Q: The target is a bacterial HicB-like antitoxin domain-containing protein.

Target sequence: MKIFNYNIFLRPEPEGGYTVFVPSLPGCITYGKDIAEAREMAKDAIGAYLHVLKKEGKSIPTDDQSIVASVQIKSYRGRQEQHQRVYA

Starting minibinder: NEKEKEDIELFRMARKKARDELMDLMKRVKGPDALYRVTKAAGKLFEKVDEVFEKNGLEEALKTMEKMVEEIKKEN

Computed backbone of the complex, before any changes:
Amino acid sequence: MKIFNYNIFLRPEPEGGYTVFVPSLPGCITYGKDIAEAREMAKDAIGAYLHVLKKEGKSIPTDDQSIVASVQIKSYRGRQEQHQRVYA
Amino acid sequence: NEKEKEDIELFRMARKKARDELMDLMKRVKGPDALYRVTKAAGKLFEKVDEVFEKNGLEEALKTMEKMVEEIKKEN
């Protein structure tokens, strides 16, 4: 039995729910209407992504050595659209 | 202005509807290959339609979204 660890980033959407990114798996993106569904959908998407990586003979990244950190920066006192923008 | 705010709201509603449809598809597809394809395609769709909305406006974004959703559903 082998357990793989992946960090996920949940971005709340203005219309509700969360977009889920898996930074260690480029292009592995999914969605959930709440955090519980977002986690479930992420597990499914990651599983499928890993299946394809194995099938293509590619190395399997993990987050076993990854570090999650936050930094604070001073912003210039103009408007910052980070909180209200339409997501890409 | 009021037109821009209305367009943003309409775009968000349409995007949510498309997202809900694609999430339902993800729950229905069988096997990891199909799930991988749908997940990748959905991610590309939402990145693209946000770009189209920003550059070309609501009407073009809605047309692009509808076309891409139908393509994803056709393949699955």

A: Structures and binding outcomes alike come from interface predictions, not measurements.

Q: What do R12Y, T39N and G43A do together?

A: They give a better predicted binder, which becomes the reference, the design to build on and compare against. In helix 1, Tyr12 keeps the arginine's contact with target Pro14 and adds Glu15. In helix 2, Ala43 rests on target Ile29, where glycine had no steady partner, while Asn39, like the threonine, only grazes the surface. Binder Arg15 also gains a salt bridge to target Glu13. The added packing plausibly helps, but no single mutation can take the credit.

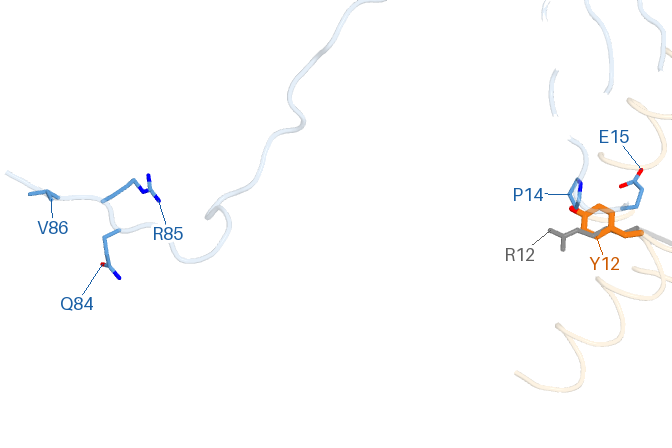
R12Y near target Pro14 and Glu15, with the old side chain gray, the new one orange and target residues blue. Here and below, any dashes link polar atoms that lie close in one sampled model; the text follows the consensus of the predictions, so the two can differ.

Q: What about D33K with A43L?

A: This pair is predicted to be very damaging. Binder Asp33 hydrogen-bonds to target His51 and forms a salt bridge with Lys55; lysine loses both and sets one positive charge beside another. Leu43 still meets target Ile29, but binder Tyr36 loses target Ala48. Charge repulsion and the bulkier leucine may both contribute.

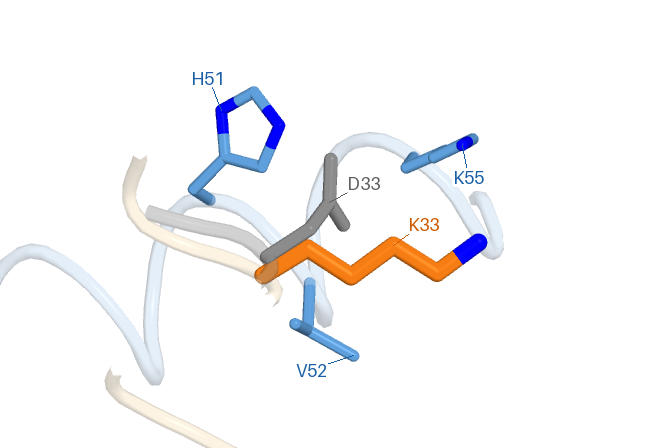
D33K beside target His51, Val52 and Lys55.

Q: How does a variant with R19Y, M26L and L35V fare?

A: It is a far poorer predicted binder, with no reliable placement on the target. In the reference, Arg19 pairs with target Glu15 and lies against Tyr31, Met26 touches target Met41, and Leu35 covers target Asp44 and Ala48. Which change matters most is unclear.

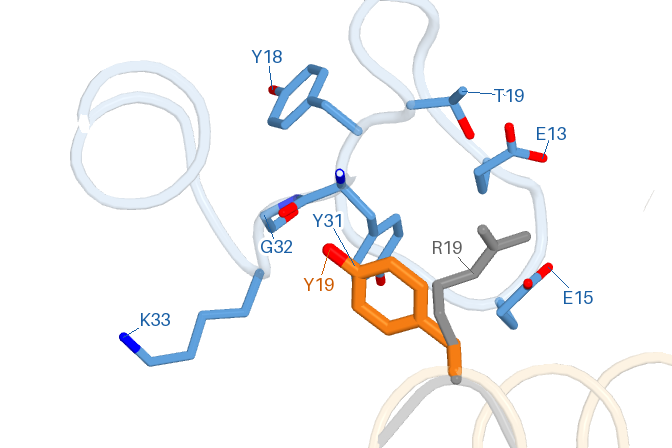
R19Y, overlaid on the reference pose, near target Glu13, Glu15 and Tyr31.

Q: And D33E with N56E?

A: The combination is computed to be favorable and becomes the reference. Glu33 gives up the hydrogen bond to target His51, but keeps the salt bridge to Lys55 and now packs against it too, perhaps thanks to its extra methylene. Binder position 56 has no lasting target contact before or after, though an indirect contribution remains possible.

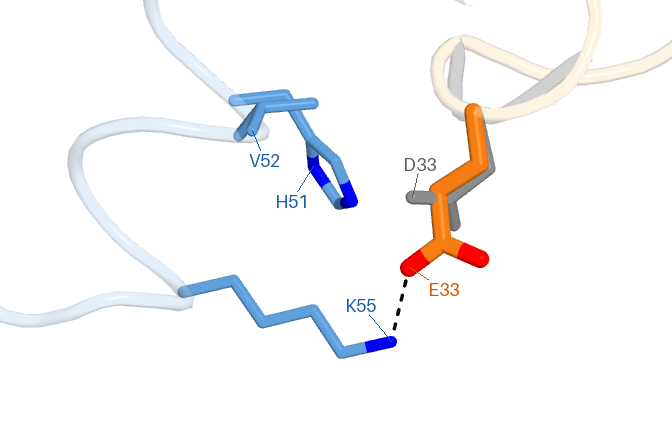
D33E with target His51, Val52 and Lys55.

Q: What happens with K27V and L35E?

A: They are computed to be strongly unfavorable, leaving no dependable model of the complex. Binder Lys27 normally pairs with target Glu37 and leans on Met41, and valine cannot supply that charge. Glu35 puts an acid where leucine lay against target Asp44 and Ala48. Both mutations seem ill suited to this acid-bearing target helix.

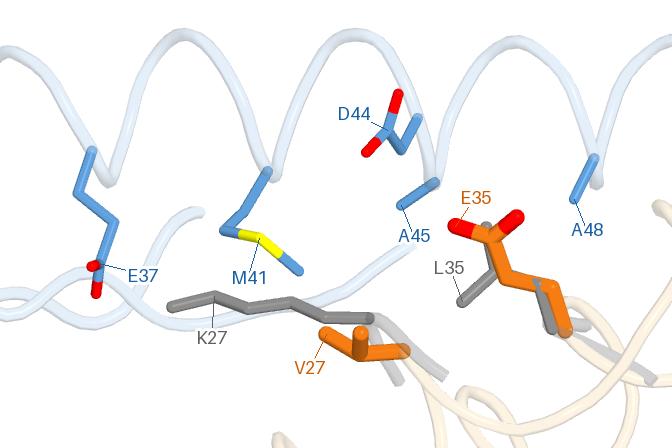
L35E and K27V along target Glu37, Met41, Asp44 and Ala48.

Q: What does L35N do alone?

A: It is predicted to be tolerated, with about the same result, so the reference keeps leucine. Asn35 holds on to target Ala48 but leaves Asp44. Elsewhere, gains such as a hydrogen bond from binder Asn39 to target Thr30 may offset lost packing by binder Met23 and Met26. Position 35 apparently need not be hydrophobic.

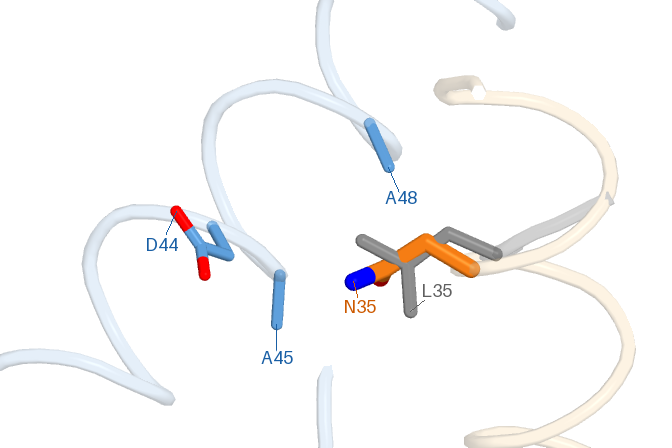
L35N next to target Asp44, Ala45 and Ala48.

Q: How about P32I plus Y36W?

A: That makes a much poorer predicted binder. Ile32 keeps proline's contacts with target Ala48 and His51 and adds Gly47, while Trp36 retains target Ala48 and Val52 but loses Tyr49. Helix 1 of the binder also sheds some packing, so the larger side chains may shift how it sits.

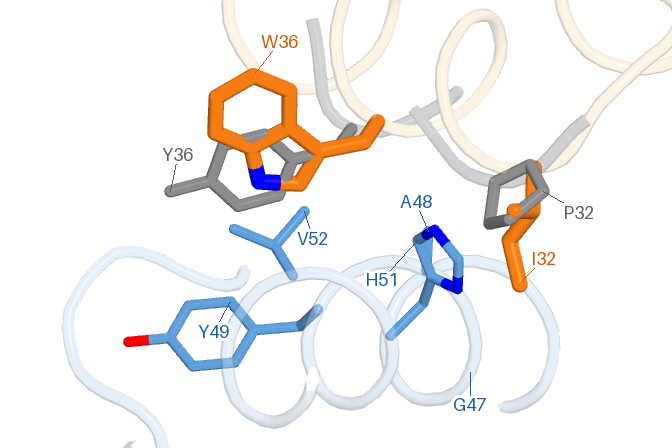
Y36W and P32I facing target Ala48, Tyr49, His51 and Val52.

Q: What is the effect of R19G?

A: The mutation is predicted to be severely damaging. In the current reference, Arg19 hydrogen-bonds to the backbone of target Gly16 and lies against Tyr31. Glycine removes that side chain and may also loosen the helix, and the binder finds no convincing position.

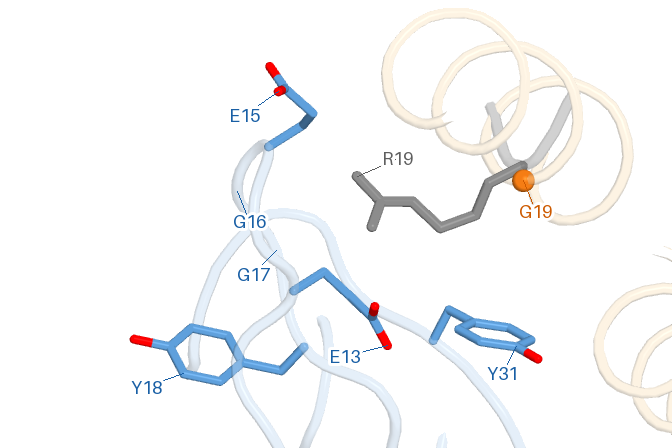
R19G near target Glu15, Gly16 and Tyr31.

Q: And R19D?

A: Aspartate is also computed to be highly unfavorable, again without a trustworthy pose. It is probably too short to replace arginine's contacts, and it brings negative charge toward target Glu13 and Glu15.

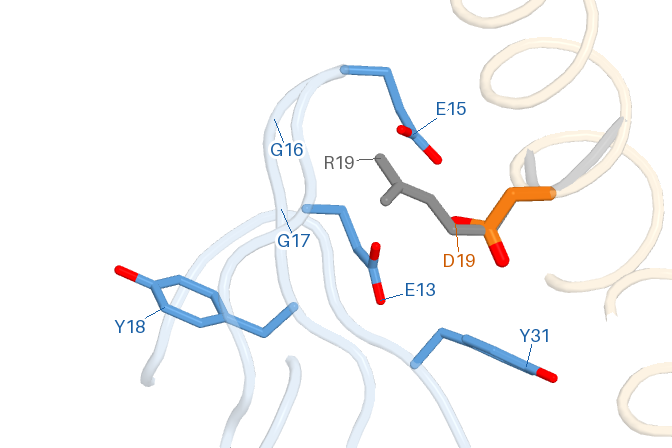
R19D, superimposed on the reference pose, with target Glu13, Glu15, Gly16 and Tyr31.

Q: What comes of Y36I?

A: The variant is a far poorer predicted binder. Ile36 touches target Ala48, Tyr49 and Val52 just as tyrosine does, so its partners alone do not explain the drop. Elsewhere, binder Arg19 loses its bond to target Gly16, and binder Glu33 its packing against target Lys55. A flat ring may fit this helical patch better than a branched chain.

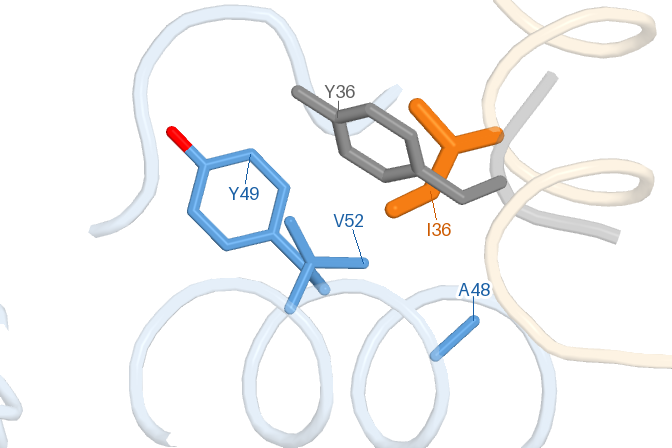
Y36I against target Ala48, Tyr49 and Val52.

Q: How does A43I compare with the reference?

A: It is predicted to be very damaging. Ile43 still contacts target Ile29, but alanine's backbone hydrogen bond to target Tyr31 disappears, and binder Met23 and Met26 lose some packing. The extra bulk may hold the binder away from the target strand.

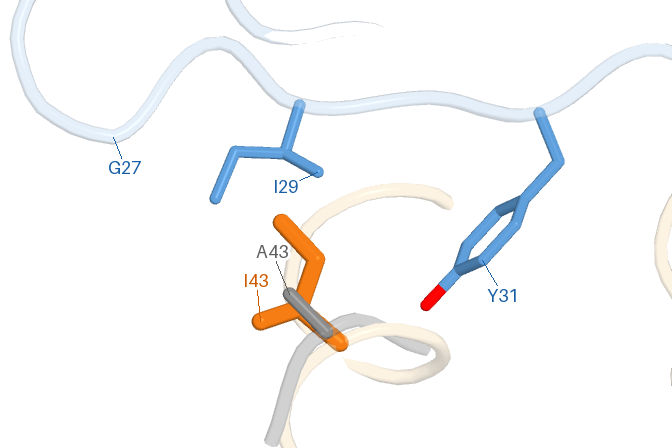
A43I beside target Gly27, Ile29 and Tyr31.

Q: And A43L by itself?

A: Leucine, too, is computed to be strongly unfavorable. It likewise keeps target Ile29 and loses the backbone bond to Tyr31, suggesting room for only a small residue. This mutation could suffice to explain the earlier result with D33K, leaving that lysine's own cost uncertain.

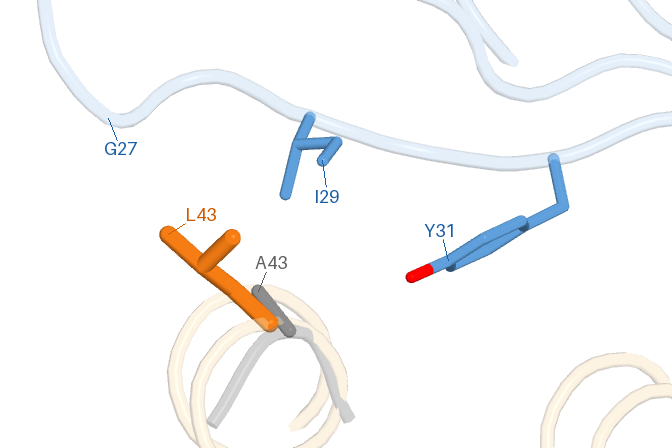
A43L with target Gly27, Ile29 and Tyr31.

Q: What about Y12N, Y36L and F46I?

A: Together they yield a much poorer predicted binder. Asn12 keeps target Pro14 but loses Glu15, Leu36 loses target Ala48, and Ile46 lacks phenylalanine's contact with target Tyr31. Each mutation trades an aromatic ring for less packing, though their shares cannot be separated.

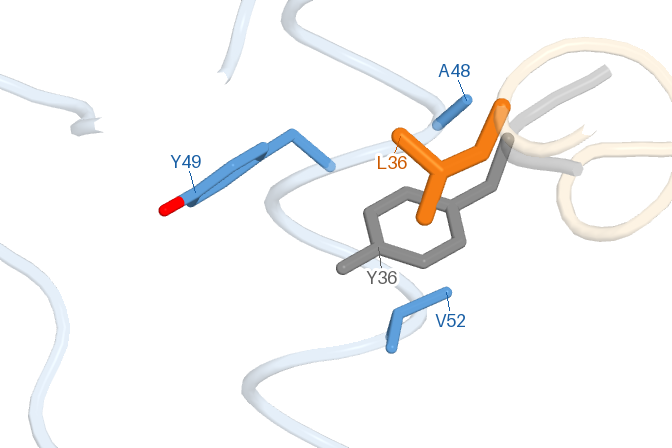
Y36L near target Ala48, Tyr49 and Val52.

Q: What does M26K do?

A: It is predicted to be advantageous and is carried into the reference. Lys26 leaves target Tyr31 but still lies against Met41, and it adds a hydrogen bond to target Thr30. Lysine's long hydrocarbon stem can plausibly stand in for methionine while its amine serves the polar strand residue. Binder Asn39 also bonds to Thr30 and binder Arg19 gains a salt bridge to target Glu13, although contacts such as Arg19's bond to target Gly16 are lost.

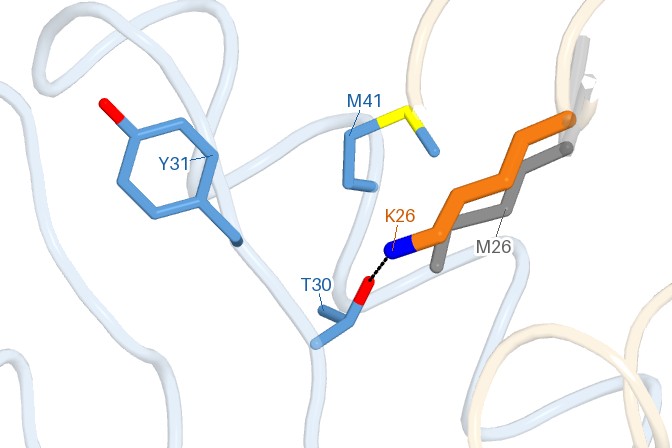
M26K among target Thr30, Tyr31 and Met41.

Q: How do R15Y, R19K and K26R fare?

A: They are computed to be highly unfavorable. Tyr15 forfeits the salt bridges to target Glu13 and Glu15. Lys19 keeps target Glu15 and Tyr31, but loses Glu13 and Thr19 and sits near the like charge of target Arg85. Neither Arg26 nor binder Asn39 bonds to target Thr30. New packing on the target's C-terminal end apparently cannot replace this polar network.

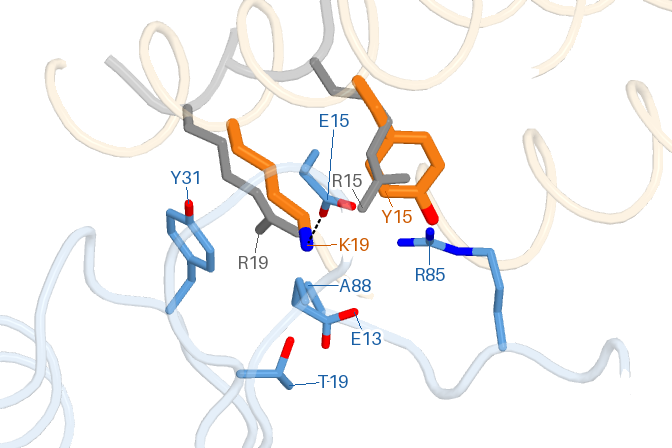
R19K and R15Y with target Glu13, Glu15, Tyr31 and Arg85.

Q: What if R19K comes with P32L?

A: The result is a far poorer predicted binder. Leu32 touches target Ala48 and His51 as proline does, whereas Lys19 again lacks the links to target Glu13 and Thr19. A lone amine probably cannot span the partners that arginine's broad guanidinium group does, but losing the proline may matter too.

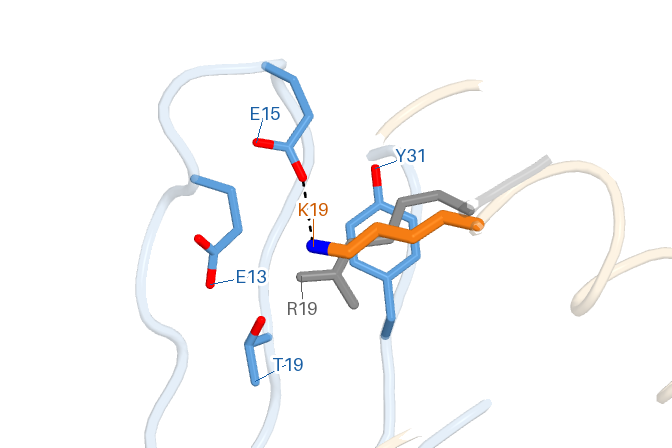
R19K facing target Glu13, Glu15, Thr19 and Tyr31.

Q: And M23F, P32R and N39L?

A: This set is predicted to be very damaging. Phe23 keeps target Glu37 and Met41 but loses Tyr31, and Leu39 swaps the hydrogen bond to target Thr30 for packing on Ala45. Arg32 retains proline's partners. Weaker engagement of the target strand is one possible cause.

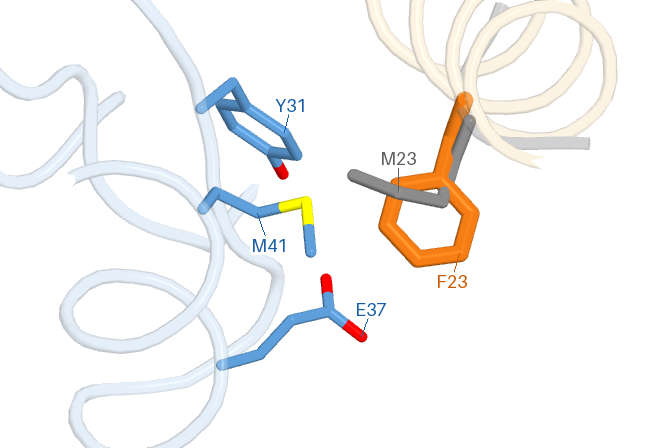
M23F beside target Tyr31, Glu37 and Met41.

Q: What happens with R19E and K26Y?

A: The pair is computed to be strongly unfavorable, and no credible binding arrangement emerges. Glu19 reverses the charge that paired with target Glu13 and Glu15, while Tyr26 replaces the lysine bonded to target Thr30. Repulsion is a likely contributor, though it is not isolated here.

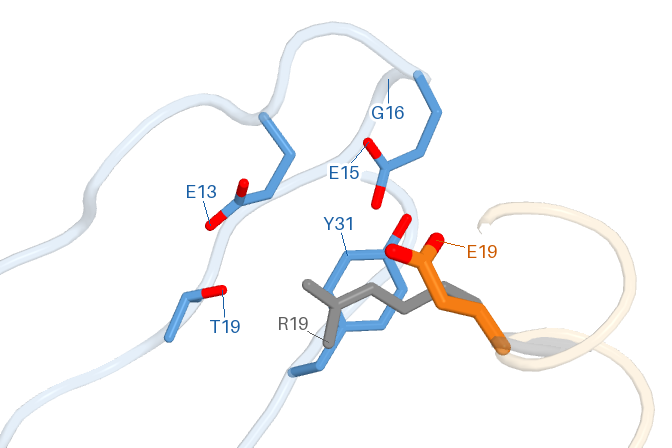
R19E, laid onto the reference pose, near target Glu13, Glu15, Thr19 and Tyr31.

Q: What about R19L?

A: Leucine here is predicted to be severely damaging, and the binder's placement becomes uncertain. It might in principle cover target Tyr31, but it cannot make arginine's salt bridges or the hydrogen bond to target Thr19. Hydrophobic bulk seems insufficient.

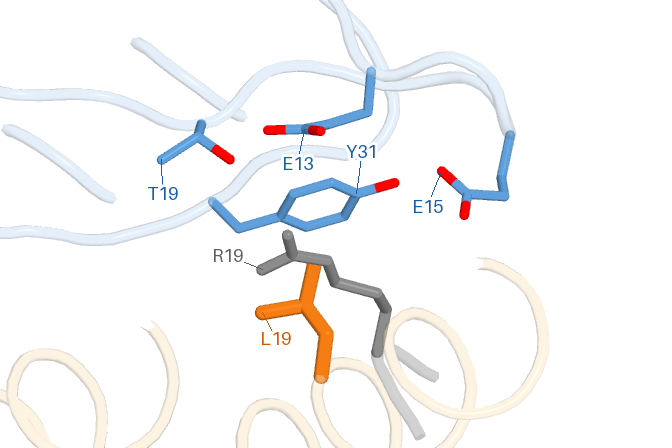
R19L with target Glu13, Glu15, Thr19 and Tyr31.

Q: Which design is best overall?

A: It is the one carrying R12Y, M26K, D33E, T39N, G43A and N56E, a far better predicted binder than the start, with a confidently modelled interface.

Final sequence: NEKEKEDIELFYMARKKARDELMDLKKRVKGPEALYRVNKAAAKLFEKVDEVFEKEGLEEALKTMEKMVEEIKKEN

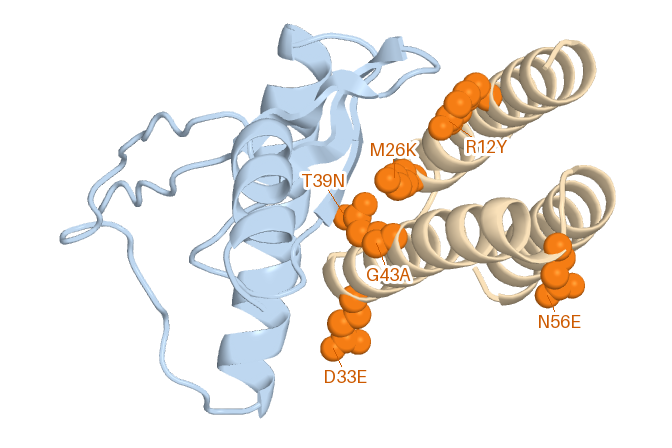
The final complex, with the target pale blue, the binder pale orange and side chains that differ from the start as orange spheres.

Q: What does this target want from a binder?

A: On helix 1, the predictions favor positive side chains: Arg15 and especially Arg19 for target Glu13 and Glu15, Lys26 for target Thr30 and Met41, and Lys27 for target Glu37. Tyr12 and Met23 add packing around them. On helix 2, they favor Tyr36 against target Ala48, Tyr49 and Val52, and a small Ala43 against target Ile29. Pro32 at target His51, acidic Glu33 at target Lys55 and polar Asn39 at target Thr30 also appear suitable, though that evidence comes from combined mutations. Binder position 35 accepts leucine or asparagine.

The predictions argue most clearly against replacing binder Arg19, enlarging Ala43 or exchanging Tyr36, and more tentatively against placing like charges beside target Asp44 or Lys55.